# Substitutions in a nanobody against peptidoglycan-N-acetylglucosamine deacetylase

The target is peptidoglycan-N-acetylglucosamine deacetylase from Thermomonosporaceae.

Target sequence: MTAGTGAPRHIDCAKQKCVALTFDDGPGPKTGTLLRMLAERGVRATFFVVGRNAAAQPAVIRREIADGHVVGNHSWSHADLGRASAATVRSELLRTQRAVRRAAGVTPVLMRPPYGSTDRTVAAVTRELGLAQILWAVDPLDWKDRNSGIVTRRVVRGTKPGYIVLMHDIHPTTVAAVPAIIRALKAKGYVFATVPELLGTHLKPGHRYTMRKH

Starting nanobody, numbered sequentially along the chain: DVQLVESGGGLVQPGGSLRLSCAASGFTFSDYSMGWFRQAPGKEREFIGAIFSDDITEFYAVSEWGRFTISRDNSKNTLYLQMNSLRPEDTAVYYCAARRRGSIRSASNYDYWGQGTLVTVSS

Predicted structure:
């Protein structure tokens, strides 16, 4: 019997080798395929969605939530928030919060700034809105090389316990790499955690996180 | 006048360690995120890592996680780079830089730059 996708679980990342797979920019045309691959393998991930895309594909957001994944905020239009005014940062994040809430009844508590572009203004607005900022420790440059073998190798080589992996599910080559990534990391003894499972339940709004410390 | 002055470079054997310092003056150091970059002969300048001004979170290029540690001491207006397990490919001129806005990885977002200090990793 399939363990309930989305069912509560306990992962102790102080005792287990945890890794968080994260996917930016979706939903895209291959996100549904990715969700099937993850479900088949019993893996949960974290998706930082672009609000415009979430609004266009609300059923995919519902599937992400129903399958036990975490949905985070990646701005409305993929704006460079670290160069934007506080008003623009607030608008970009709130529009996305509303789109995800409308789609699936969930208000994200995580965000990832597009381009990793963040500053004191972004920190202040994310604190106000109750959002922790999630960066990464592994970047396979999947958007650049567009090669599933290269992406797989870089993720597997770069991953250490407690790391957060940056990927983009809008690229078919990224999605194609996921089965091999999961197989290789499982063979190394890794457990796949959502970002909240990896970092703990009391993430501080406005604060930036790149990986699990300890 | 704004100044960033790197020091601590030199010749070191493979497997060795080196600690670089970057002394800052002429601006409010605690307001700036600080980064380290390097440029090997014949190559483009590359990002090593950075430390944010507001929550002191460290962020590194993928290849440098675990070998290099960035820290800052705001009371001394000084940025540090601890480099361990050095390899010949780490030979480069190392630069510190200060940034207020934009992506922490992009050299074009850094307002102030040091002159660099040479690190040579060789037998």
């Amino acid at each position: 019997m399939t363990a309930g996708t989305g069912a509560p679980r306990h992962i102790d990342c102080a005792k287990q080798k945890c890794v968080a797979l994260t996917f930016d920019d979706g939903p895209g045309p291959k996100t549904g395929t990715l969700l099937r691959m993850l479900a088949e393998r019993g893996v949960r991930a974290t998706f930082f969605v672009v609000g415009r895309n979430a609004a266009a594909q609300p059923a995919v957001i519902r599937r992400e939530i129903a399958d036990g994944h975490v949905v985070g905020n990646h701005s409305w239009s993929h704006a460079d928030l670290g160069r934007a005014s506080a008003a623009t940062v607030r608008s970009e994040l709130l529009r996305t919060q509303r789109a995800v809430r409308r789609a699936a009844g969930v208000t994200p508590v995580l965000m990832r700034p597009p381009y990793g572009s963040t500053d004191r203004t972004v920190a202040a607005v994310t604190r106000e809105l109750g959002l922790a900022q999630i960066l990464w420790a592994v970047d396979p440059l999947d958007w650049k090389d567009r090669n599933s073998g290269i992406v797989t190798r870089r993720v597997v080589r770069g991953t250490k316990p407690g790391y957060i992996v940056l990927m983009h599910d809008i690229h078919p080559t990224t999605v194609a790499a996921v089965p091999a990534i999961i197989r290789a990391l499982k063979a190394k003894g890794y457990v796949f955690a959502t970002v909240p499972e990896l970092l703990g339940t009391h993430l501080k709004p406005g604060h930036r996180y790149t990986m699990r410390k300890h | 006048d704004v100044q960033l002055v790197e020091s601590g470079g030199g010749l070191v054997q493979p497997g060795g360690s080196l600690r670089l310092s970057c002394a800052a003056s002429g601006f409010t150091f605690s307001d700036y995120s600080m980064g380290w970059f390097r440029q090997a002969p014949g190559k483009e300048r590359e990002f090593i890592g950075a430390i944010f001004s507001d929550d002191i979170t460290e962020f590194y290029a993928v290849s440098e996680w675990g070998r290099f540690t960035i820290s800052r001491d705001n009371s001394k207006n000084t940025l540090y780079l601890q480099m361990n397990s050095l390899r010949p490919e780490d030979t480069a001129v190392y630069y510190c830089a200060a940034r207020r806005r934009g992506s922490i990885r992009s050299a074009s977002n850094y307002d102030y730059w040091g002159q660099g200090t040479l690190v040579t990793v060789s037998s």

All structures and binding changes here are computed predictions, not laboratory measurements.

## Design 1: T57Q and S103N

The predicted outcome of T57Q and S103N for target engagement is a large loss. In the starting binder, Thr57 of CDR2 lies against target Arg208 and hydrogen-bonds to its backbone, while Ser103 of CDR3 makes hydrogen bonds with target Tyr115 and Ser117. Longer amides may not fit these close contacts, but the variant cannot be placed reliably, and neither substitution can be singled out. The starting nanobody remains the incumbent, the design on which the next is built.

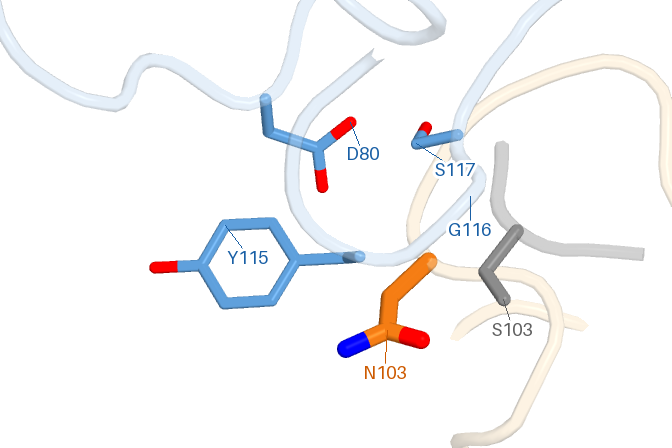
S103N, with the old side chain in gray, the new one in orange, and target Asp80, Tyr115, Gly116 and Ser117 in blue. Throughout, dashed lines are the polar contacts of just the one model drawn; the text counts only contacts that most of the models share.

## Design 2: S53D and R100T

Introducing S53D and R100T raises the binder's predicted affinity. Ser53 in CDR2 only grazes target Arg120, whereas Asp53 rests against it and forms salt bridges with both Arg120 and Arg208. Position 100 in CDR3 stays peripheral. The binder's Asp54 loses its packing against Arg120, and its Asp55 loses its polar links to Arg208.

A carboxylate near two arginines is a plausible source of the gain, though R100T may contribute too. Both substitutions carry forward.

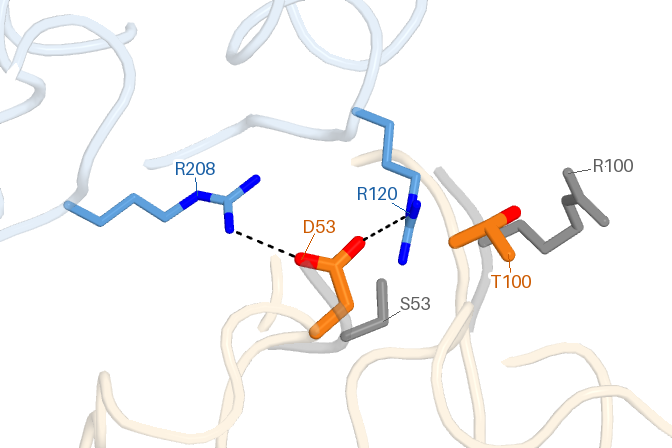
S53D and R100T, with target Arg120 and Arg208.

## Design 3: I104M

The computed effect of I104M on binding is favorable. Ile104 in CDR3 brushes target Gly116, and the unbranched, more flexible methionine also just reaches Leu135. Elsewhere, the binder's Asp54 returns to target Arg120 and its Asp55 re-engages Arg208, while its Asp53 gives up the bridge to Arg208. These light contacts and distant shifts do not clearly explain the gain. Met104 joins the incumbent.

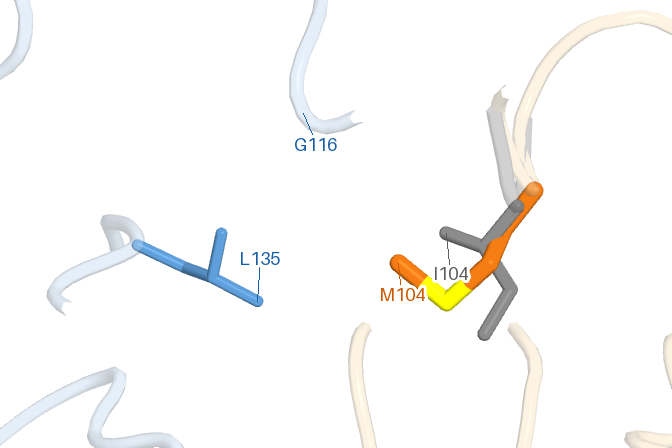
I104M, with target Gly116 and Leu135.

## Design 4: D31T and I56G

For D31T with I56G, the modelled outcome is an improvement in engagement. Asp31 in CDR1 forms a salt bridge with target Arg120, which Thr31 hardly reaches. Position 56 in CDR2 has no lasting target contact before or after. The binder's Ser30 loses its backbone hydrogen bond to Arg120, and its Arg101 gains a bond to the backbone of target Gly82.

The CDR1 bridge seems dispensable, perhaps because the binder's Asp53 already pairs with that arginine. Which substitution helps is unresolved, and both are kept.

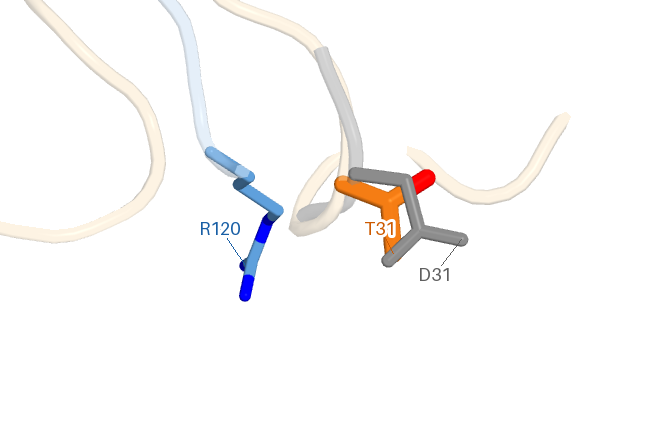
D31T, with target Arg120.

## Design 5: G102Q

Introducing G102Q sharply lowers the expected affinity. Gly102 in CDR3 makes a backbone-to-backbone hydrogen bond with target Gly82, and with glutamine no dependable binding arrangement emerges. Glycine allows close approach and backbone angles that other residues disfavor, and the loop may need either property. The incumbent stands.

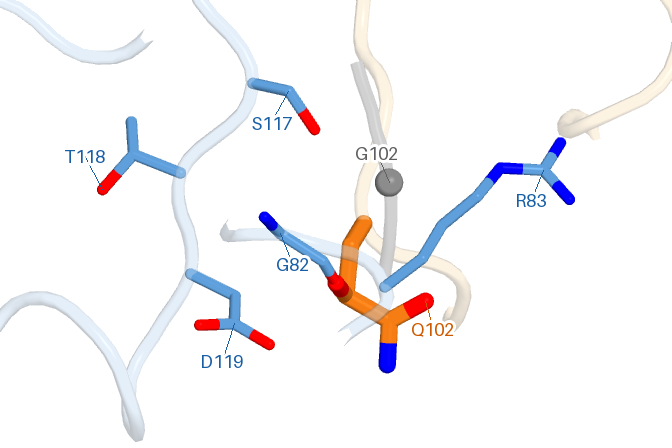
G102Q, with target Gly82, Arg83, Ser117, Thr118 and Asp119.

## Design 6: R105F

R105F has a favorable effect on predicted binding. Arg105 in CDR3 lies against target Trp136, hydrogen-bonds to the Tyr115 backbone and forms a salt bridge with Asp139. Phenylalanine keeps only the Trp136 contact.

Losing polar contacts need not be costly, since charged groups must shed water to make them. A rigid aromatic ring may simply be the better partner for the tryptophan. Phe105 carries forward.

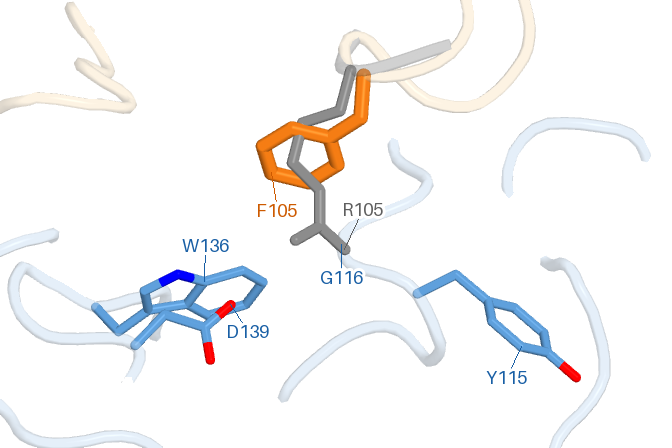
R105F, with target Tyr115, Gly116, Trp136 and Asp139.

## Design 7: S103W

The computed outcome of S103W is a large loss of engagement. The binder's Ser103 nestles against target Ser117 and bonds to it through its own backbone. Tryptophan gives up both interactions, instead lying against target Tyr115 and hydrogen-bonding to that residue's backbone. The bulky ring probably displaces the loop from Ser117. The incumbent keeps its serine.

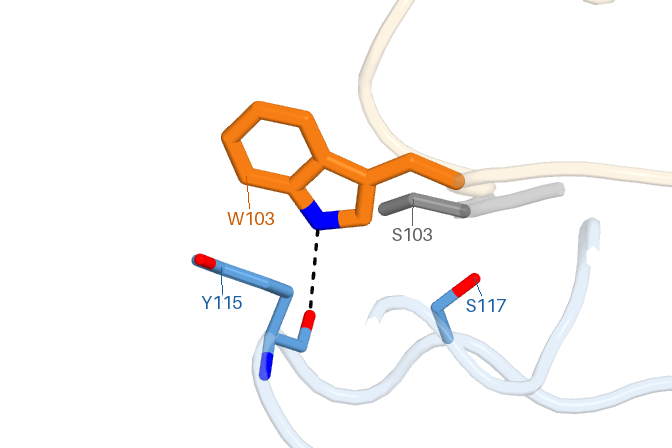
S103W, with target Tyr115 and Ser117.

## Design 8: E58A and F59W

Introducing E58A and F59W into CDR2 greatly lowers predicted affinity. Position 58 only skims target Thr210 in either form. Phe59 sits on target Leu135 and Trp136; Trp59 keeps these, adds Gly116 and Thr210, and hydrogen-bonds to the Trp136 backbone. The binder's Asp55 stops packing against target Arg208.

The contacts do not explain so large a loss, which could come from either substitution. Neither is kept.

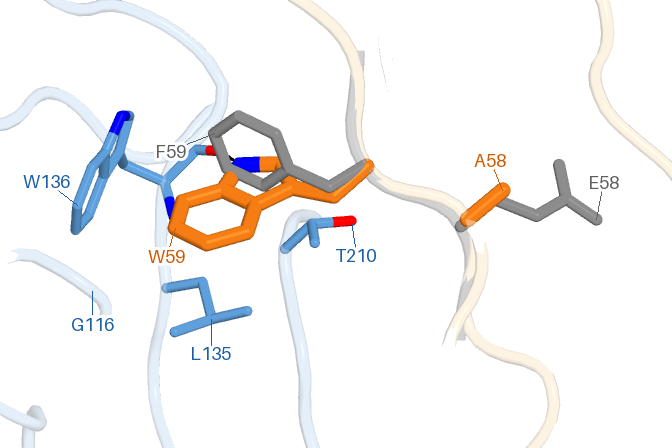
F59W and E58A, with target Gly116, Leu135, Trp136 and Thr210.

## Design 9: D53S and G102R

The modelled effect of D53S with G102R on binding is strongly unfavorable. The pair alters the residues that supply a salt bridge to target Arg120 and the backbone bond to target Gly82, and no trustworthy complex results. Ser53 was compatible with a modelled interface at the start, whereas G102Q alone left none, so losing glycine is the likelier cause. The incumbent is unchanged.

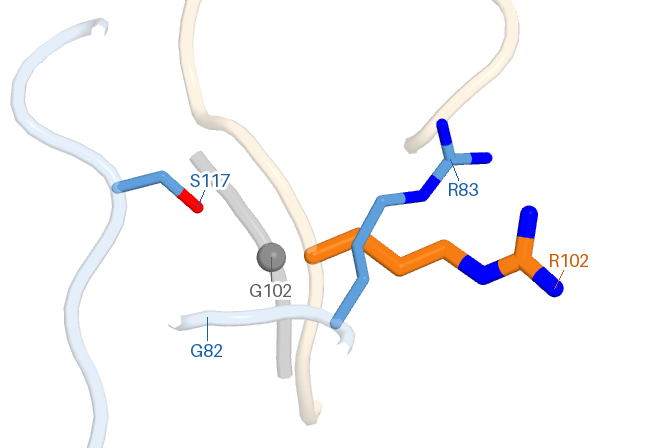
G102R, with target Gly82, Arg83 and Ser117.

## Design 10: S30T

The predicted outcome of S30T is essentially no change in engagement. Ser30 in CDR1 has only a glancing contact with target Arg120, while Thr30 hydrogen-bonds to it through the backbone. That bond apparently adds little, consistent with its loss being tolerated in design 4. The incumbent retains Ser30.

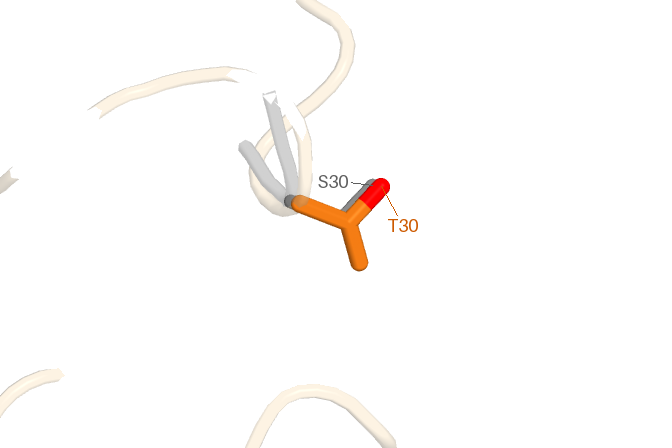
S30T, with no target residue near enough to be drawn.

## Design 11: G102A and S103R

Introducing G102A and S103R lowers the computed affinity steeply. Ala102 touches target Arg83 but lacks glycine's bond to Gly82. Arg103 forms a salt bridge with target Asp80 and lies along Tyr115 and Ser117, yet loses the backbone bond to Ser117. The binder's Arg101 also loses its bond to target Ala84.

New side-chain contacts seem a poor exchange for this network of backbone hydrogen bonds. Both substitutions are dropped.

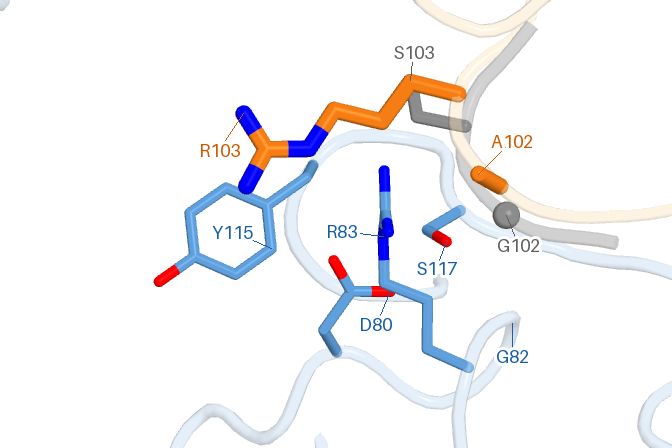
G102A and S103R, with target Asp80, Gly82, Arg83, Tyr115 and Ser117.

## Design 12: D53E and N109E

Together, D53E and N109E have an unfavorable effect on expected binding. Glu53 preserves aspartate's packing and salt bridge with target Arg120. In CDR3, Glu109 replaces asparagine's hydrogen bond to target Arg83 with packing and a salt bridge. However, the binder's Asp54, Arg101 and Ser103 lose their packing against target Arg120, Arg83 and Ser117, respectively. The longer side chains may pair their charges at the expense of their neighbors' fit. The incumbent stays.

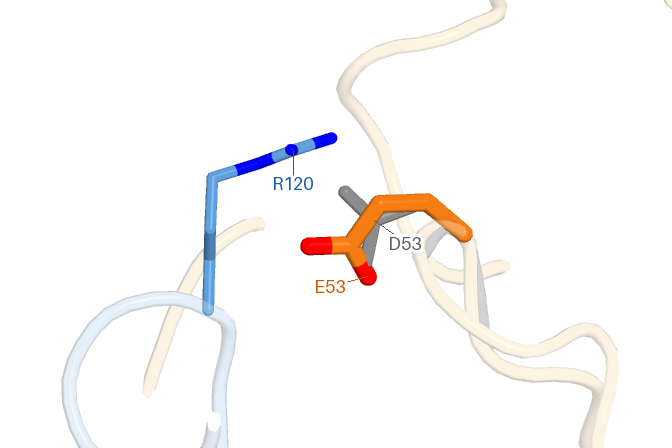
D53E, with target Arg120.

## Design 13: S103Y

For S103Y, the modelled outcome is a large loss of engagement. Tyrosine leans on target Tyr115 and forfeits serine's packing and backbone bond with target Ser117. As with tryptophan, an aromatic ring appears too large to let CDR3 settle. The substitution is discarded.

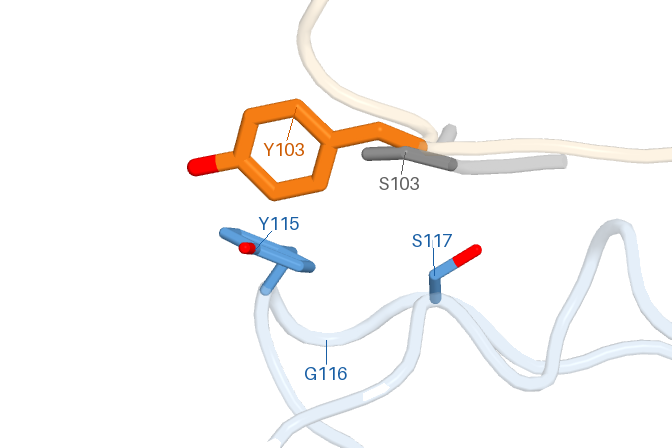
S103Y, with target Tyr115, Gly116 and Ser117.

## Design 14: F52Y and R101V

Introducing F52Y and R101V greatly reduces predicted affinity. Tyr52 in CDR2 keeps phenylalanine's contacts with target Thr118 and Arg208. Arg101 in CDR3 lies against target Arg83, bonds to the Ala84 backbone and pairs with Asp119, while the short, neutral valine scarcely reaches this patch. The binder's Ser103 gains a bond to the backbone of target Tyr115.

The contacts point to the missing arginine, although F52Y is not tested alone. Neither substitution carries forward.

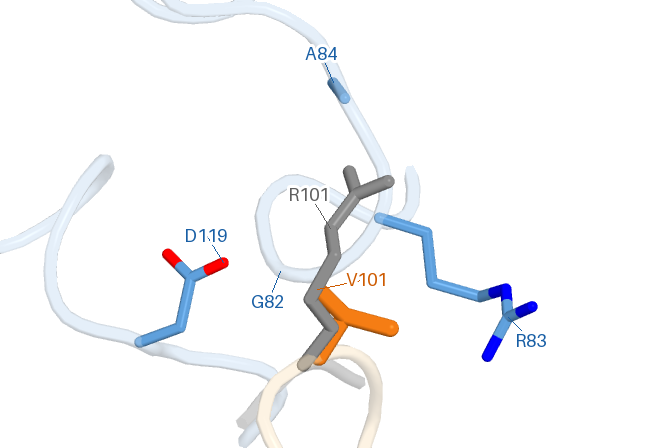
R101V, with target Gly82, Arg83, Ala84 and Asp119.

## Design 15: S103L

The computed effect of S103L on binding is strongly unfavorable. Leucine contacts target Tyr115 and Ser117, but the backbone bond to Ser117 disappears, and the binder's Phe105 no longer rests on target Trp136. Tryptophan, tyrosine and arginine lose the same bond, suggesting that size matters here whatever the chemistry. The incumbent holds.

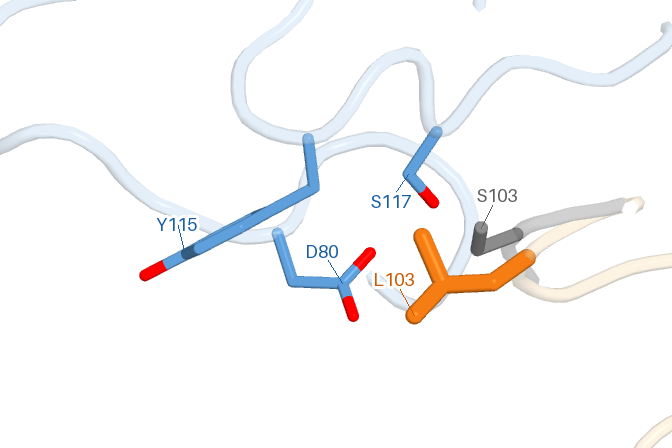
S103L, with target Asp80, Tyr115 and Ser117.

## Design 16: F52E and D53Y

The predicted outcome of F52E with D53Y is a large loss of engagement. The pair removes the ring that lies against target Thr118 and Arg208 and the carboxylate that pairs with Arg120. Swapping the order of aromatic and acidic residues may mismatch both sites, but the complex is too uncertain to show new contacts. The incumbent is retained.

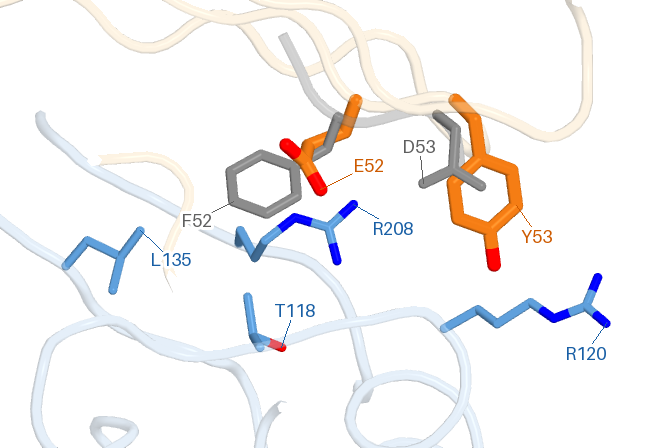
F52E and D53Y, with target Thr118, Arg120, Leu135 and Arg208.

## The final design

The best design overall is design 6, which carries D31T, S53D, I56G, R100T, I104M and R105F. It is predicted to bind far better than the starting nanobody, and its interface is modelled with confidence.

Final sequence: DVQLVESGGGLVQPGGSLRLSCAASGFTFSTYSMGWFRQAPGKEREFIGAIFDDDGTEFYAVSEWGRFTISRDNSKNTLYLQMNSLRPEDTAVYYCAARTRGSMFSASNYDYWGQGTLVTVSS

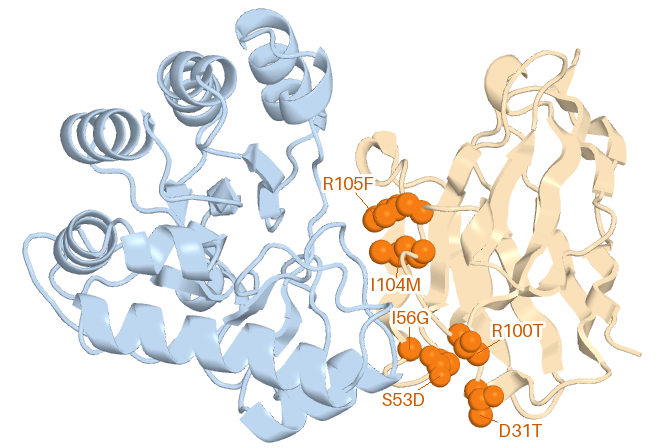
The whole final complex, with the target in pale blue, the binder in pale orange, and side chains that differ from the start as orange spheres.

## What this target wants from a binder

In CDR2, the predictions favor acidic residues facing target Arg120 and Arg208. The binder's Asp53, Asp54 and Asp55 supply the charge, and its Thr57 bonds to the Arg208 backbone. Phenylalanines flank them, at position 52 against target Thr118 and Arg208, and at 59 against target Leu135 and Trp136.

In CDR3, they favor a long, positive side chain at 101 to reach target Asp119, followed by glycine at 102 and a small serine at 103, whose backbones bond to target Gly82 and Ser117. Methionine is preferred to isoleucine at 104, and phenylalanine to arginine at 105, beside target Trp136. The binder's Arg99 and Asn109 add hydrogen bonds to target Thr118 and Arg83.

The predictions argue most clearly against added bulk at 102 or 103. They also disfavor E58A with F59W, D53E with N109E, F52Y with R101V, and F52E with D53Y, though that evidence applies only to the pairs. Across these designs, preserving the close backbone fit of CDR3 appears to matter more than adding side-chain contacts.